Nanobody design against a DjlA N-terminal domain-containing protein

The target is a co-chaperone DjlA N-terminal domain-containing protein from Rhodospirillales.

Target sequence: MRQELQEIKVHIYEDGSISESELRLLRGLFAGGFGEEEAALLLDLNNVLSGEGLPEAFADLFVEMLAGYVVVDGAIDAARWEWMRSTMLNDNVIDAIELRLLGEIAARAKFVPDSLARYLK

Starting nanobody, numbered sequentially along its chain: DVQLVESGGGLVQPGGSLRLSCAASGRTFSNRPMGWFRQAPGKEREFVVAIGSDGTTLDAVSLEGRFTISRDNAKNTVYLQINSLRPEDTAVYYCASTRRKSAAALKYGIGKLYWGQGTLVTVSS

Folding the sequences together gives this model.
């Protein structure tokens, strides 16, 4: 993981929350590129901080960036979806931000695979 | 809730090795991060190492890789292998778990942590 991402992650975890200034920094970093490391960071932040005062602006960023990572030109990238599903949805426990993301992926996709559809029923 | 029971502590000479065990009960073990902490006499409890449900590990940088965590999901047990034991490793060792999906919650103390009663390791000649 590149150093800038690692440094902000550690600072957020030491504080136990995400500030508005940290959100702005994340948006700036993501504007420079959003790949596997950035996606992994968002999933880990939600996995660690869920229920600990994650701001609505974080939920907006989470959903926008991850849906765009998984759905390219209306097609779900199978490898990205499987990686994200296994990292985020490894059991039947789904938080509100995760459910919102799954809904957005389904809304953008031309075809919704059974592995996603099961979470939306 | 989960209940955690540590074992394997004892008296050992410097340079020796121990394997600690933590048996979990009360919920599925395979979907939860598990970890080890220790508390030396007169000191605060400190993070040692954690393992995620996917087998990914996090350790305290200061421990120089002498501490290895593993898990056996069939036995609902996590292990701590401690090698090259030093007198400063003398502590009560605690097993811990979290309902969070990531082992980072153990390392950084985020959310509720569930604790065993501890097992004493004494390193003395």
């Amino acid at each position: 993981m590149r150093q800038e991402l690692q440094e902000i992650k550690v600072h957020i975890y030491e504080d136990g929350s995400i500030s508005e200034s940290e959100l702005r920094l994340l948006r700036g970093l993501f504007a420079g590129g959003f790949g596997e490391e950035e996606a992994a960071l968002l999933l880990d932040l939600n996995n660690v901080l869920s229920g600990e005062g994650l701001p609505e602006a974080f939920a907006d960023l989470f959903v926008e960036m991850l849906a765009g990572y998984v759905v390219v030109d209306g097609a779900i990238d199978a490898a990205r979806w499987e990686w994200m599903r296994s990292t985020m949805l490894n059991d039947n426990v789904i938080d509100a931000i995760e459910l919102r993301l799954l809904g957005e992926i389904a809304a953008r996709a031309k075809f919704v695979p059974d592995s996603l559809a099961r979470y939306l029923k | 809730d989960v209940q955690l029971v540590e074992s394997g502590g004892g008296l050992v000479q410097p340079g020796g090795s121990l394997r600690l065990s933590c048996a979990a009960s009360g919920r599925t073990f395979s979907n939860r991060p598990m970890g080890w902490f220790r508390q030396a006499p007169g000191k605060e409890r400190e993070f040692v190492v954690a393992i995620g449900s996917d087998g990914t590990t996090l350790d305290a940088v200061s421990l120089e890789g002498r501490f290895t965590i593993s898990r056996d999901n069939a036995k609902n047990t996590v292990y701590l292998q401690i090698n090259s034991l030093r007198p400063e490793d003398t502590a009560v060792y605690y097993c811990a778990s979290t309902r969070r999906k990531s082992a980072a919650a153990l390392k950084y103390g985020i959310g509720k942590l569930y604790w065993g009663q501890g097992t004493l390791v004494t390193v003395s000649s």

All structures and outcomes here are computed predictions, not experimental measurements.

Round 1. Problem: What does R32Y, in the nanobody's CDR1, do to the starting design? Solution: Predicted binding is improved. R32 forms a salt bridge with D91 in a target loop, whereas Y32 hydrogen-bonds to it, and binder R100 gains contact with target V48. A neutral hydrogen-bond donor appears to serve D91 well enough without a positive charge. This variant becomes the running best.

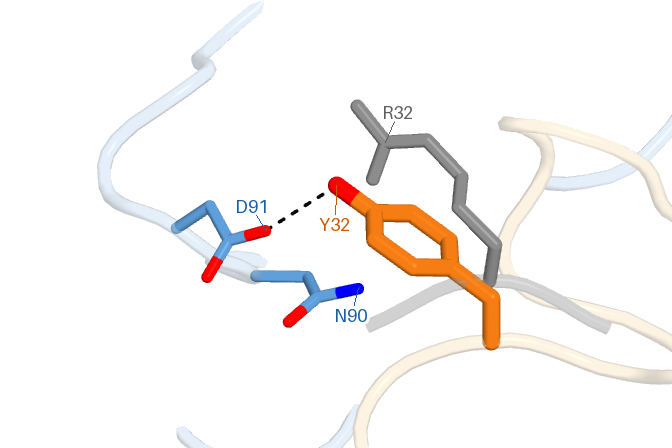
R32Y beside target N90 and D91, with the old side chain gray, the new one orange and the target's residues blue. Throughout, dashed lines are the polar contacts of just the one model drawn; some don't hold up in repeat predictions, and the text doesn't count them.

Round 2. Problem: How does Y108F, in CDR3, compare with the running best? Solution: It ranks lower and is dropped. Both rings lie against Y13 and E14 on a target helix. The mutation removes only a hydroxyl, and the unchanged contacts do not explain the decline.

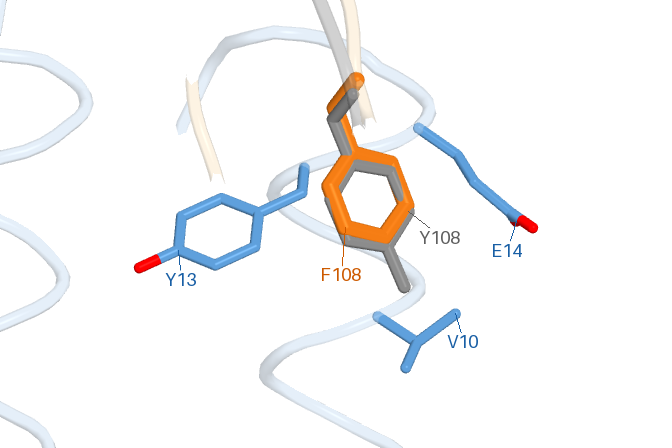
Y108F with target V10, Y13 and E14.

Round 3. Problem: What follows from K101R/Y108F/I110F, all in CDR3? Solution: Predicted binding is sharply reduced, and the complex cannot be modelled reliably. In the running best, which stays, K101 touches target N47, M88 and N90, hydrogen-bonds to the M88 backbone and pairs with E98. Y108 meets target Y13 and E14, while I110 rests against Y13, V48, L49 and E52. Bulkier side chains at 101 and 110 may fit poorly, but their effects cannot be separated.

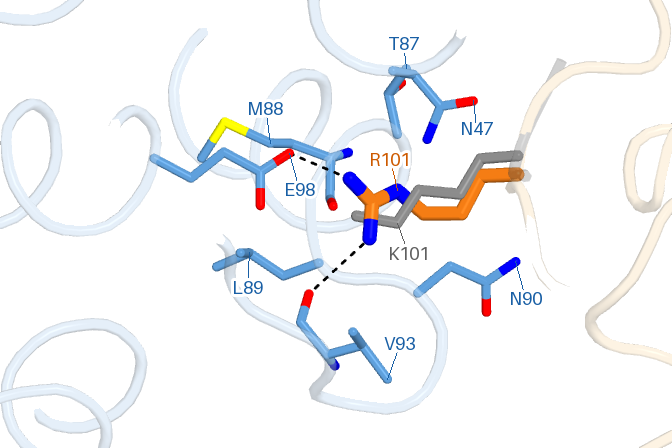
K101R with target N47, T87, M88, L89, N90, V93 and E98.

Round 4. Problem: How does N31S/Y32Q/K101S/G111A, spanning CDR1 and CDR3, fare? Solution: It ranks far lower, has no dependable placement on the target and is discarded. The mutations replace N31 and Y32, which both hydrogen-bond to target D91, and G111, which grazes target E52. Serine also lacks the reach and charge that K101 offers target M88 and E98, a plausible cost among several.

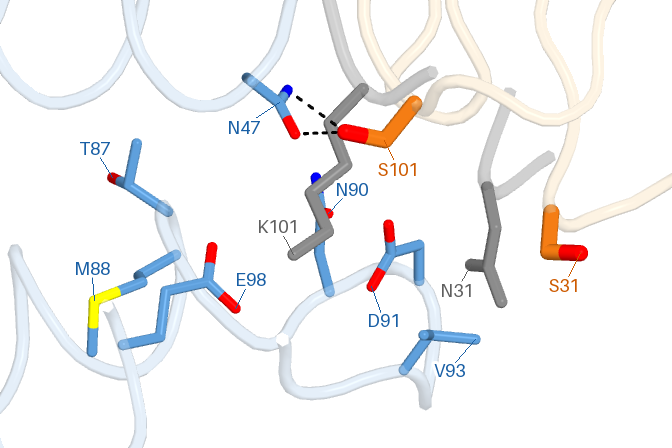
K101S and N31S with target N47, T87, M88, N90, D91, V93 and E98.

Round 5. Problem: What is the effect of G111S alone, in CDR3? Solution: Predicted binding is greatly reduced, with no trustworthy model of the complex, so the glycine stays. Its marginal contact with target E52 hardly accounts for this. The loop may need a backbone shape or a tight space that only glycine suits.

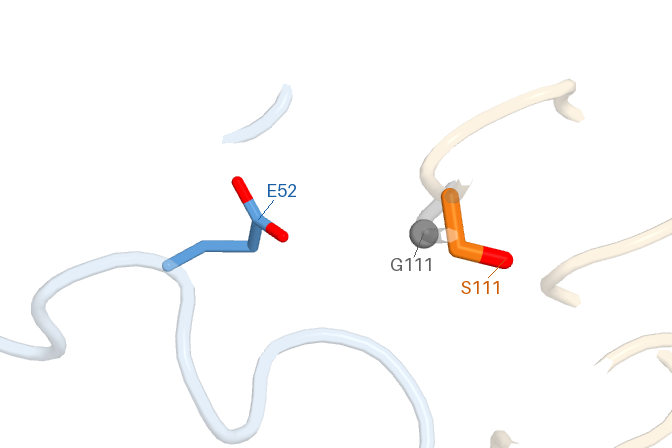
G111S near target E52.

Round 6. Problem: Where does N31G/Y32Q/T57F, in CDR1 and CDR2, rank? Solution: It ranks lower and is set aside. N31 hydrogen-bonds to target N90 through its backbone, and both N31 and Y32 bond to D91, but neither G31 nor Q32 keeps a lasting contact. Position 57 stays off the target with either residue, so the lost CDR1 bonds are the likelier cause.

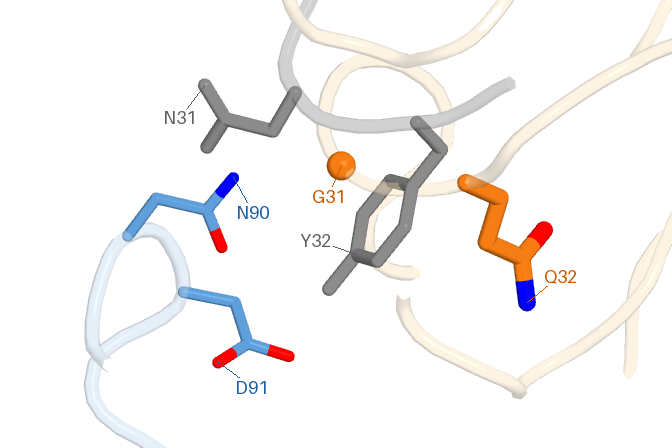
N31G and Y32Q with target N90 and D91.

Round 7. Problem: What happens with N31F/A104Y/Y108F, in CDR1 and CDR3? Solution: Predicted binding is improved, and all three mutations enter the running best. F31 trades the hydrogen bonds of N31 for packing against target D91, which also gains contact with binder Y32 and a salt bridge with K101. A104 touches only target Y13, whereas Y104 also reaches K9 and hydrogen-bonds to Q6. F108 adds target V10 to Y13 and E14. Broader aromatic coverage of this helix may help, though no single mutation can be credited, and Y108F alone ranked lower.

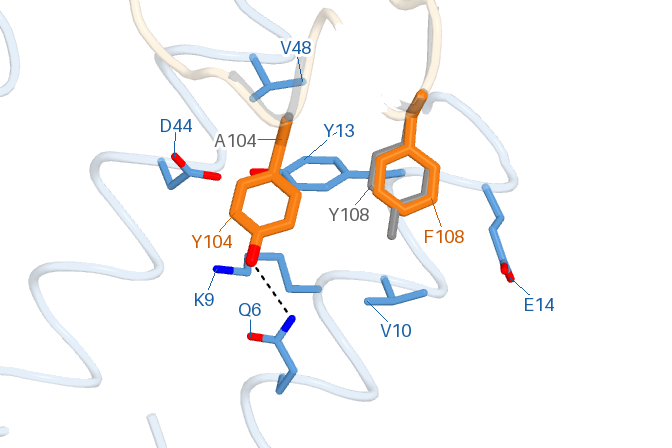
A104Y and Y108F with target Q6, K9, V10, Y13, E14, D44 and V48.

Round 8. Problem: How does T56S/S102D/G109N, in CDR2 and CDR3, perform? Solution: It ranks far lower and is dropped, with its position on the target uncertain. Of the original residues, only S102 has a persistent contact, a hydrogen bond to target D44. Aspartate could bring repulsion there, but with two other mutations and no reliable structure, the cause remains open.

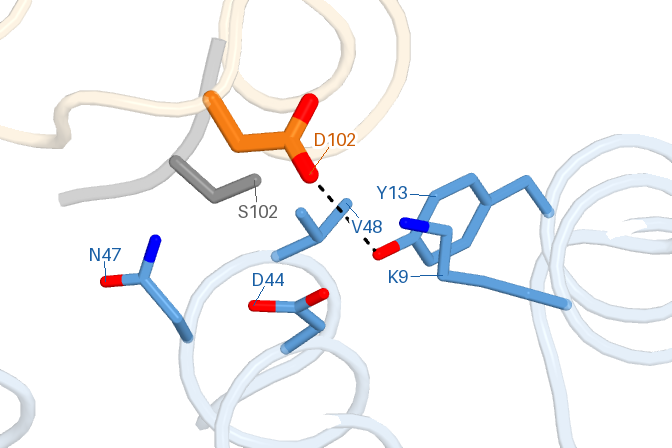
S102D with target K9, Y13, D44, N47 and V48.

Round 9. Problem: What does S53H/R100Y/S102R, also in CDR2 and CDR3, do? Solution: Predicted binding is strongly reduced and no credible complex emerges, so the running best stands. S53 hydrogen-bonds to target N90, and S102 to D44. R100 bonds to the backbone of target V48 and S50 and forms a salt bridge with E52. Tyrosine is unlikely to reproduce that network, and larger residues at either serine may crowd the interface.

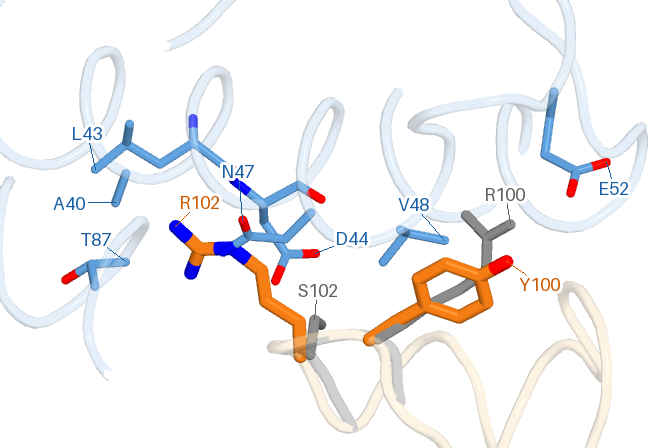
R100Y and S102R laid onto the earlier design's pose, with target A40, L43, D44, N47, V48, E52 and T87.

Round 10. Problem: How does R99N, in CDR3, affect the design? Solution: It ranks far lower and is not kept. Neither residue holds a contact with the target, but neighbouring R100 shifts its backbone hydrogen bond from target S50 to L49 and exchanges packing with E52 for S50. Binder Y32 also loses its packing with target D91. The effect seems indirect, perhaps through loop shape.

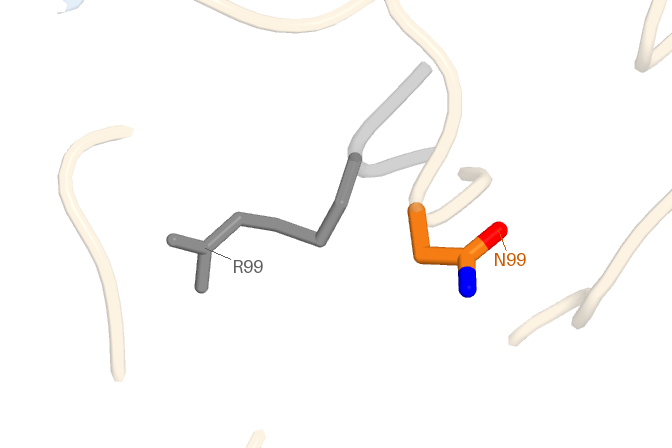
R99N, with no target residue close enough to draw.

Round 11. Problem: What comes of F31L/K101R/F108I, in CDR1 and CDR3? Solution: Predicted binding is much reduced, the model is unreliable, and the variant is discarded. Branched side chains replace the flat rings against target D91 and against V10, Y13 and E14. Arginine keeps the charge of K101 but may not match its bonds to the target M88 and V93 backbone or its salt bridges with D91 and E98. Any of these mutations could be responsible.

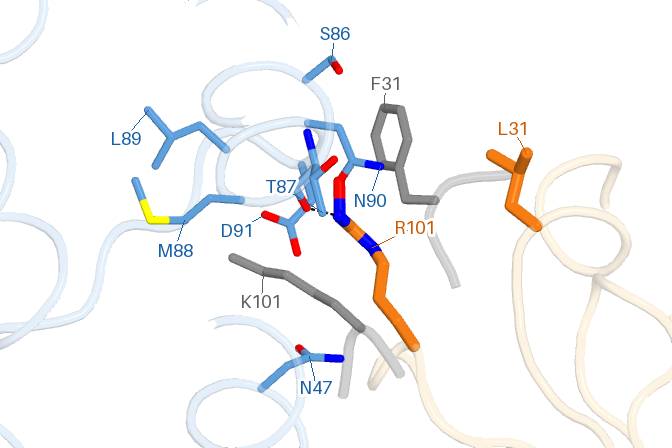
K101R and F31L with target N47, S86, T87, M88, L89, N90 and D91.

Round 12. Problem: What is the result of K107Y, in CDR3? Solution: The variant ranks far lower and cannot be placed on the target with confidence, so it is dropped. K107 has no lasting target contact to lose, leaving the result unexplained by the interface.

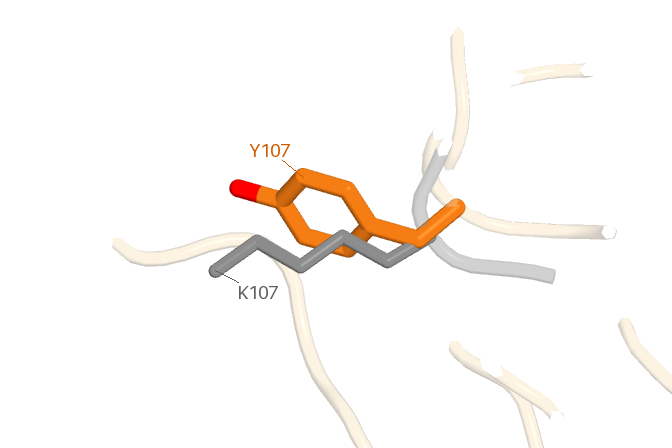
K107Y, with no target residue within drawing range.

Round 13. Problem: How does R99N/S102D/K107Y/L113G, all in CDR3, fare? Solution: Predicted binding is improved, giving a new running best. In place of the S102 hydrogen bond to target D44, D102 forms a salt bridge with K9 and both bonds to and leans against Y13. These gains may offset the like charge of nearby D44. Positions 99, 107 and 113 remain off the target. Binder R100 loses target E52 and moves a backbone hydrogen bond from V48 to N47, while K101 gains bonds to N47 and N90. R99N and K107Y each ranked far lower alone, as did the earlier set containing S102D, so the benefit appears to depend on the combination.

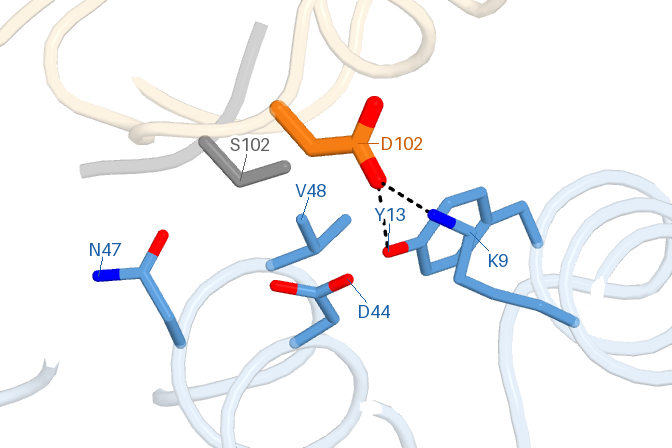
S102D among target K9, Y13, D44, N47 and V48.

Round 14. Problem: What does G109N, in CDR3, do on this background? Solution: It ranks lower and is left out. Neither residue engages the target. Binder R100 regains its salt bridge with target E52, while Y32 loses packing with D91, so an added salt bridge does not guarantee a higher rank.

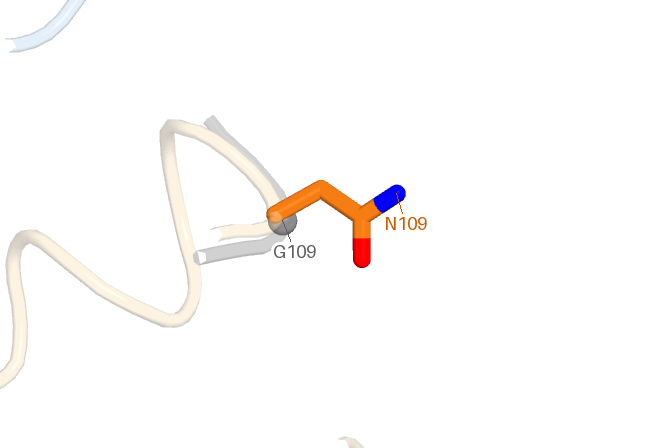
G109N, with no target residue near enough to show.

Round 15. Problem: How does F31N/K101R/D102S/Y104E, in CDR1 and CDR3, compare? Solution: Predicted binding is steeply reduced, with no convincing complex, and the running best is retained. The mutations remove the F31 ring from target N90 and D91, the Y104 ring from V10 and Y13, and the charge that pairs D102 with K9. Every variant containing K101R has ranked far lower, which suggests a preference for lysine, but that mutation never appears alone.

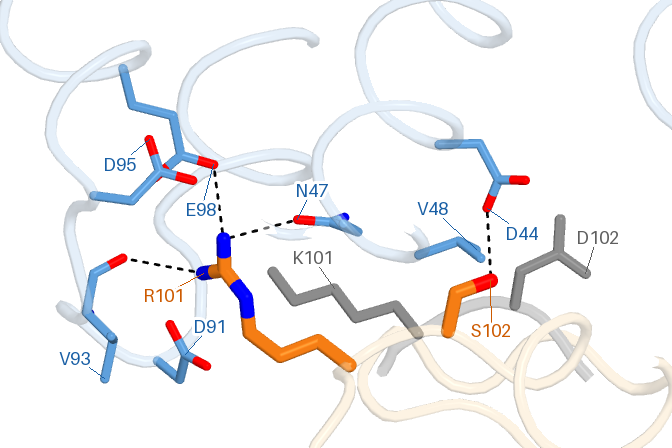
K101R and D102S with target D44, N47, V48, D91, V93, D95 and E98.

Round 16. Problem: What is the effect of A103P/G109N, both in CDR3? Solution: The variant ranks higher, and both mutations are carried forward. Neither position contacts the target consistently before or after, but binder R100 recovers a hydrogen bond to the target V48 backbone. Since G109N alone ranked lower, A103P makes the difference in this pairing. Proline may stiffen the loop between D102 and Y104 in a suitable shape.

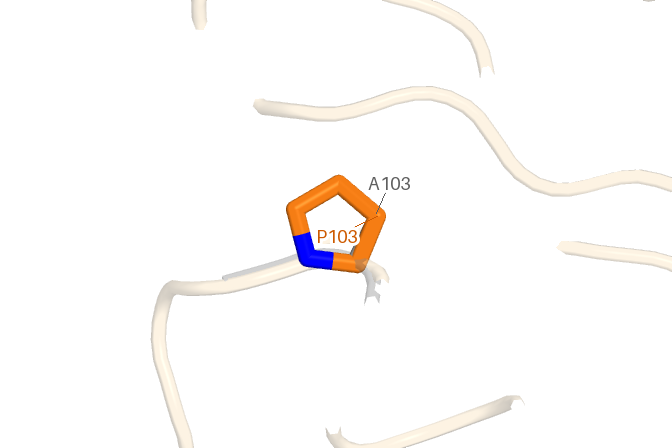
A103P, with no target residue close enough to draw.

Round 17. Problem: What happens when F108Y restores the starting residue at this CDR3 position? Solution: Predicted binding is greatly reduced, so F108 stays. Tyrosine keeps target Y13 and E14 but loses V10. Binder K101 loses hydrogen bonds to target N47 and T87, and Y32 loses packing with D91, although R100 gains a salt bridge with E52 and D102 touches V48. Tyrosine was preferred in round 2, when phenylalanine did not reach V10. The advantage of phenylalanine may therefore depend on surrounding mutations that bring it against this nonpolar residue.

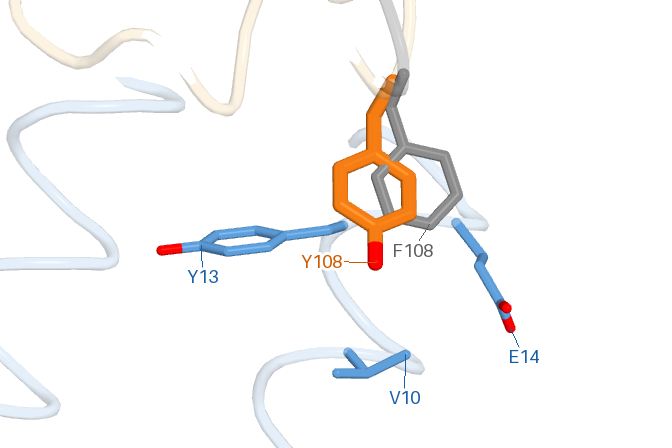
F108Y with target V10, Y13 and E14.

Round 18. Problem: How does F31G, in CDR1, fare? Solution: It ranks lower and is dropped. F31 lies against target N90 and D91, and glycine has no side chain to take its place. Binder Y32 also loses packing with D91, and R100 loses its bond to the target S50 backbone. The ring probably adds contact surface and steadies its neighbour.

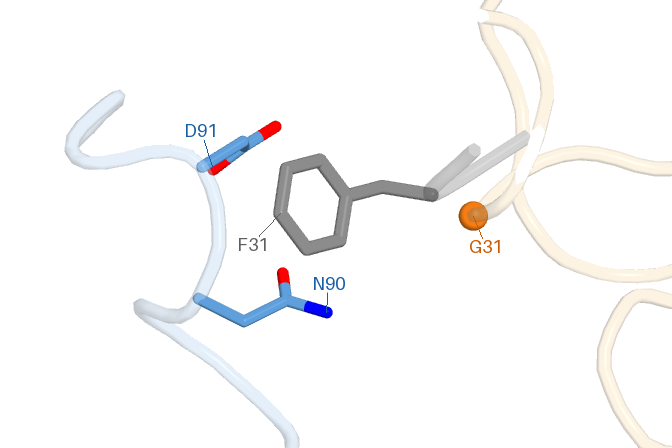
F31G with target N90 and D91.

The best design overall comes from round 16. It carries N31F/R32Y/R99N/S102D/A103P/A104Y/K107Y/Y108F/G109N/L113G, ranks far higher than the start and has a confidently predicted interface.

Final sequence: DVQLVESGGGLVQPGGSLRLSCAASGRTFSFYPMGWFRQAPGKEREFVVAIGSDGTTLDAVSLEGRFTISRDNAKNTVYLQINSLRPEDTAVYYCASTNRKDPYALYFNIGKGYWGQGTLVTVSS

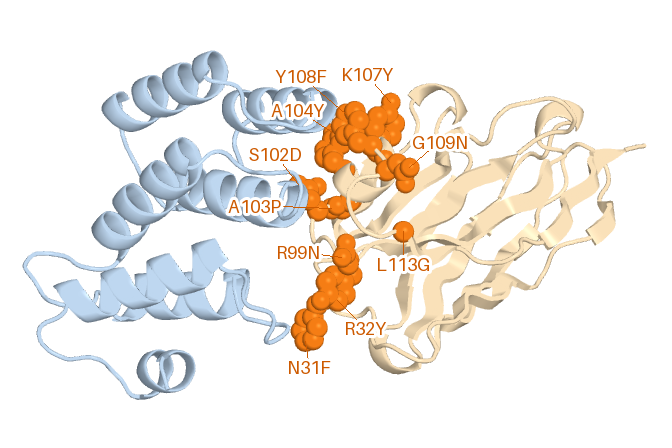
The whole final complex, with the target pale blue, the binder pale orange and side chains that differ from the start as orange spheres.

For this target, the predictions favor nonpolar coverage of the helical surface formed by V10, Y13, E14 and V48. The binder supplies it with aromatic Y104 and F108, backed by A105 and I110, and adds an acidic D102 facing target K9 and Y13. At the target's N90 and D91 loop, the predictions favor a ring at binder position 31 and a hydrogen-bonding tyrosine at 32. Long, basic side chains at 100 and 101 complete the interface: R100 bonds to the backbone of target N47, V48 and S50, while K101 bonds to the T87 and M88 backbone and to N90, and pairs with D91. A salt bridge to target E52 appears dispensable.

The predictions argue against glycine at binder position 31, serine in place of G111, and tyrosine at 108 once phenylalanine reaches target V10. They also discourage replacing R100 or K101, though that evidence comes only from combined mutations. Binder positions 99, 103, 107 and 109 affect the ranking without lasting target contacts, so their mutations are best judged together with the rest of CDR3.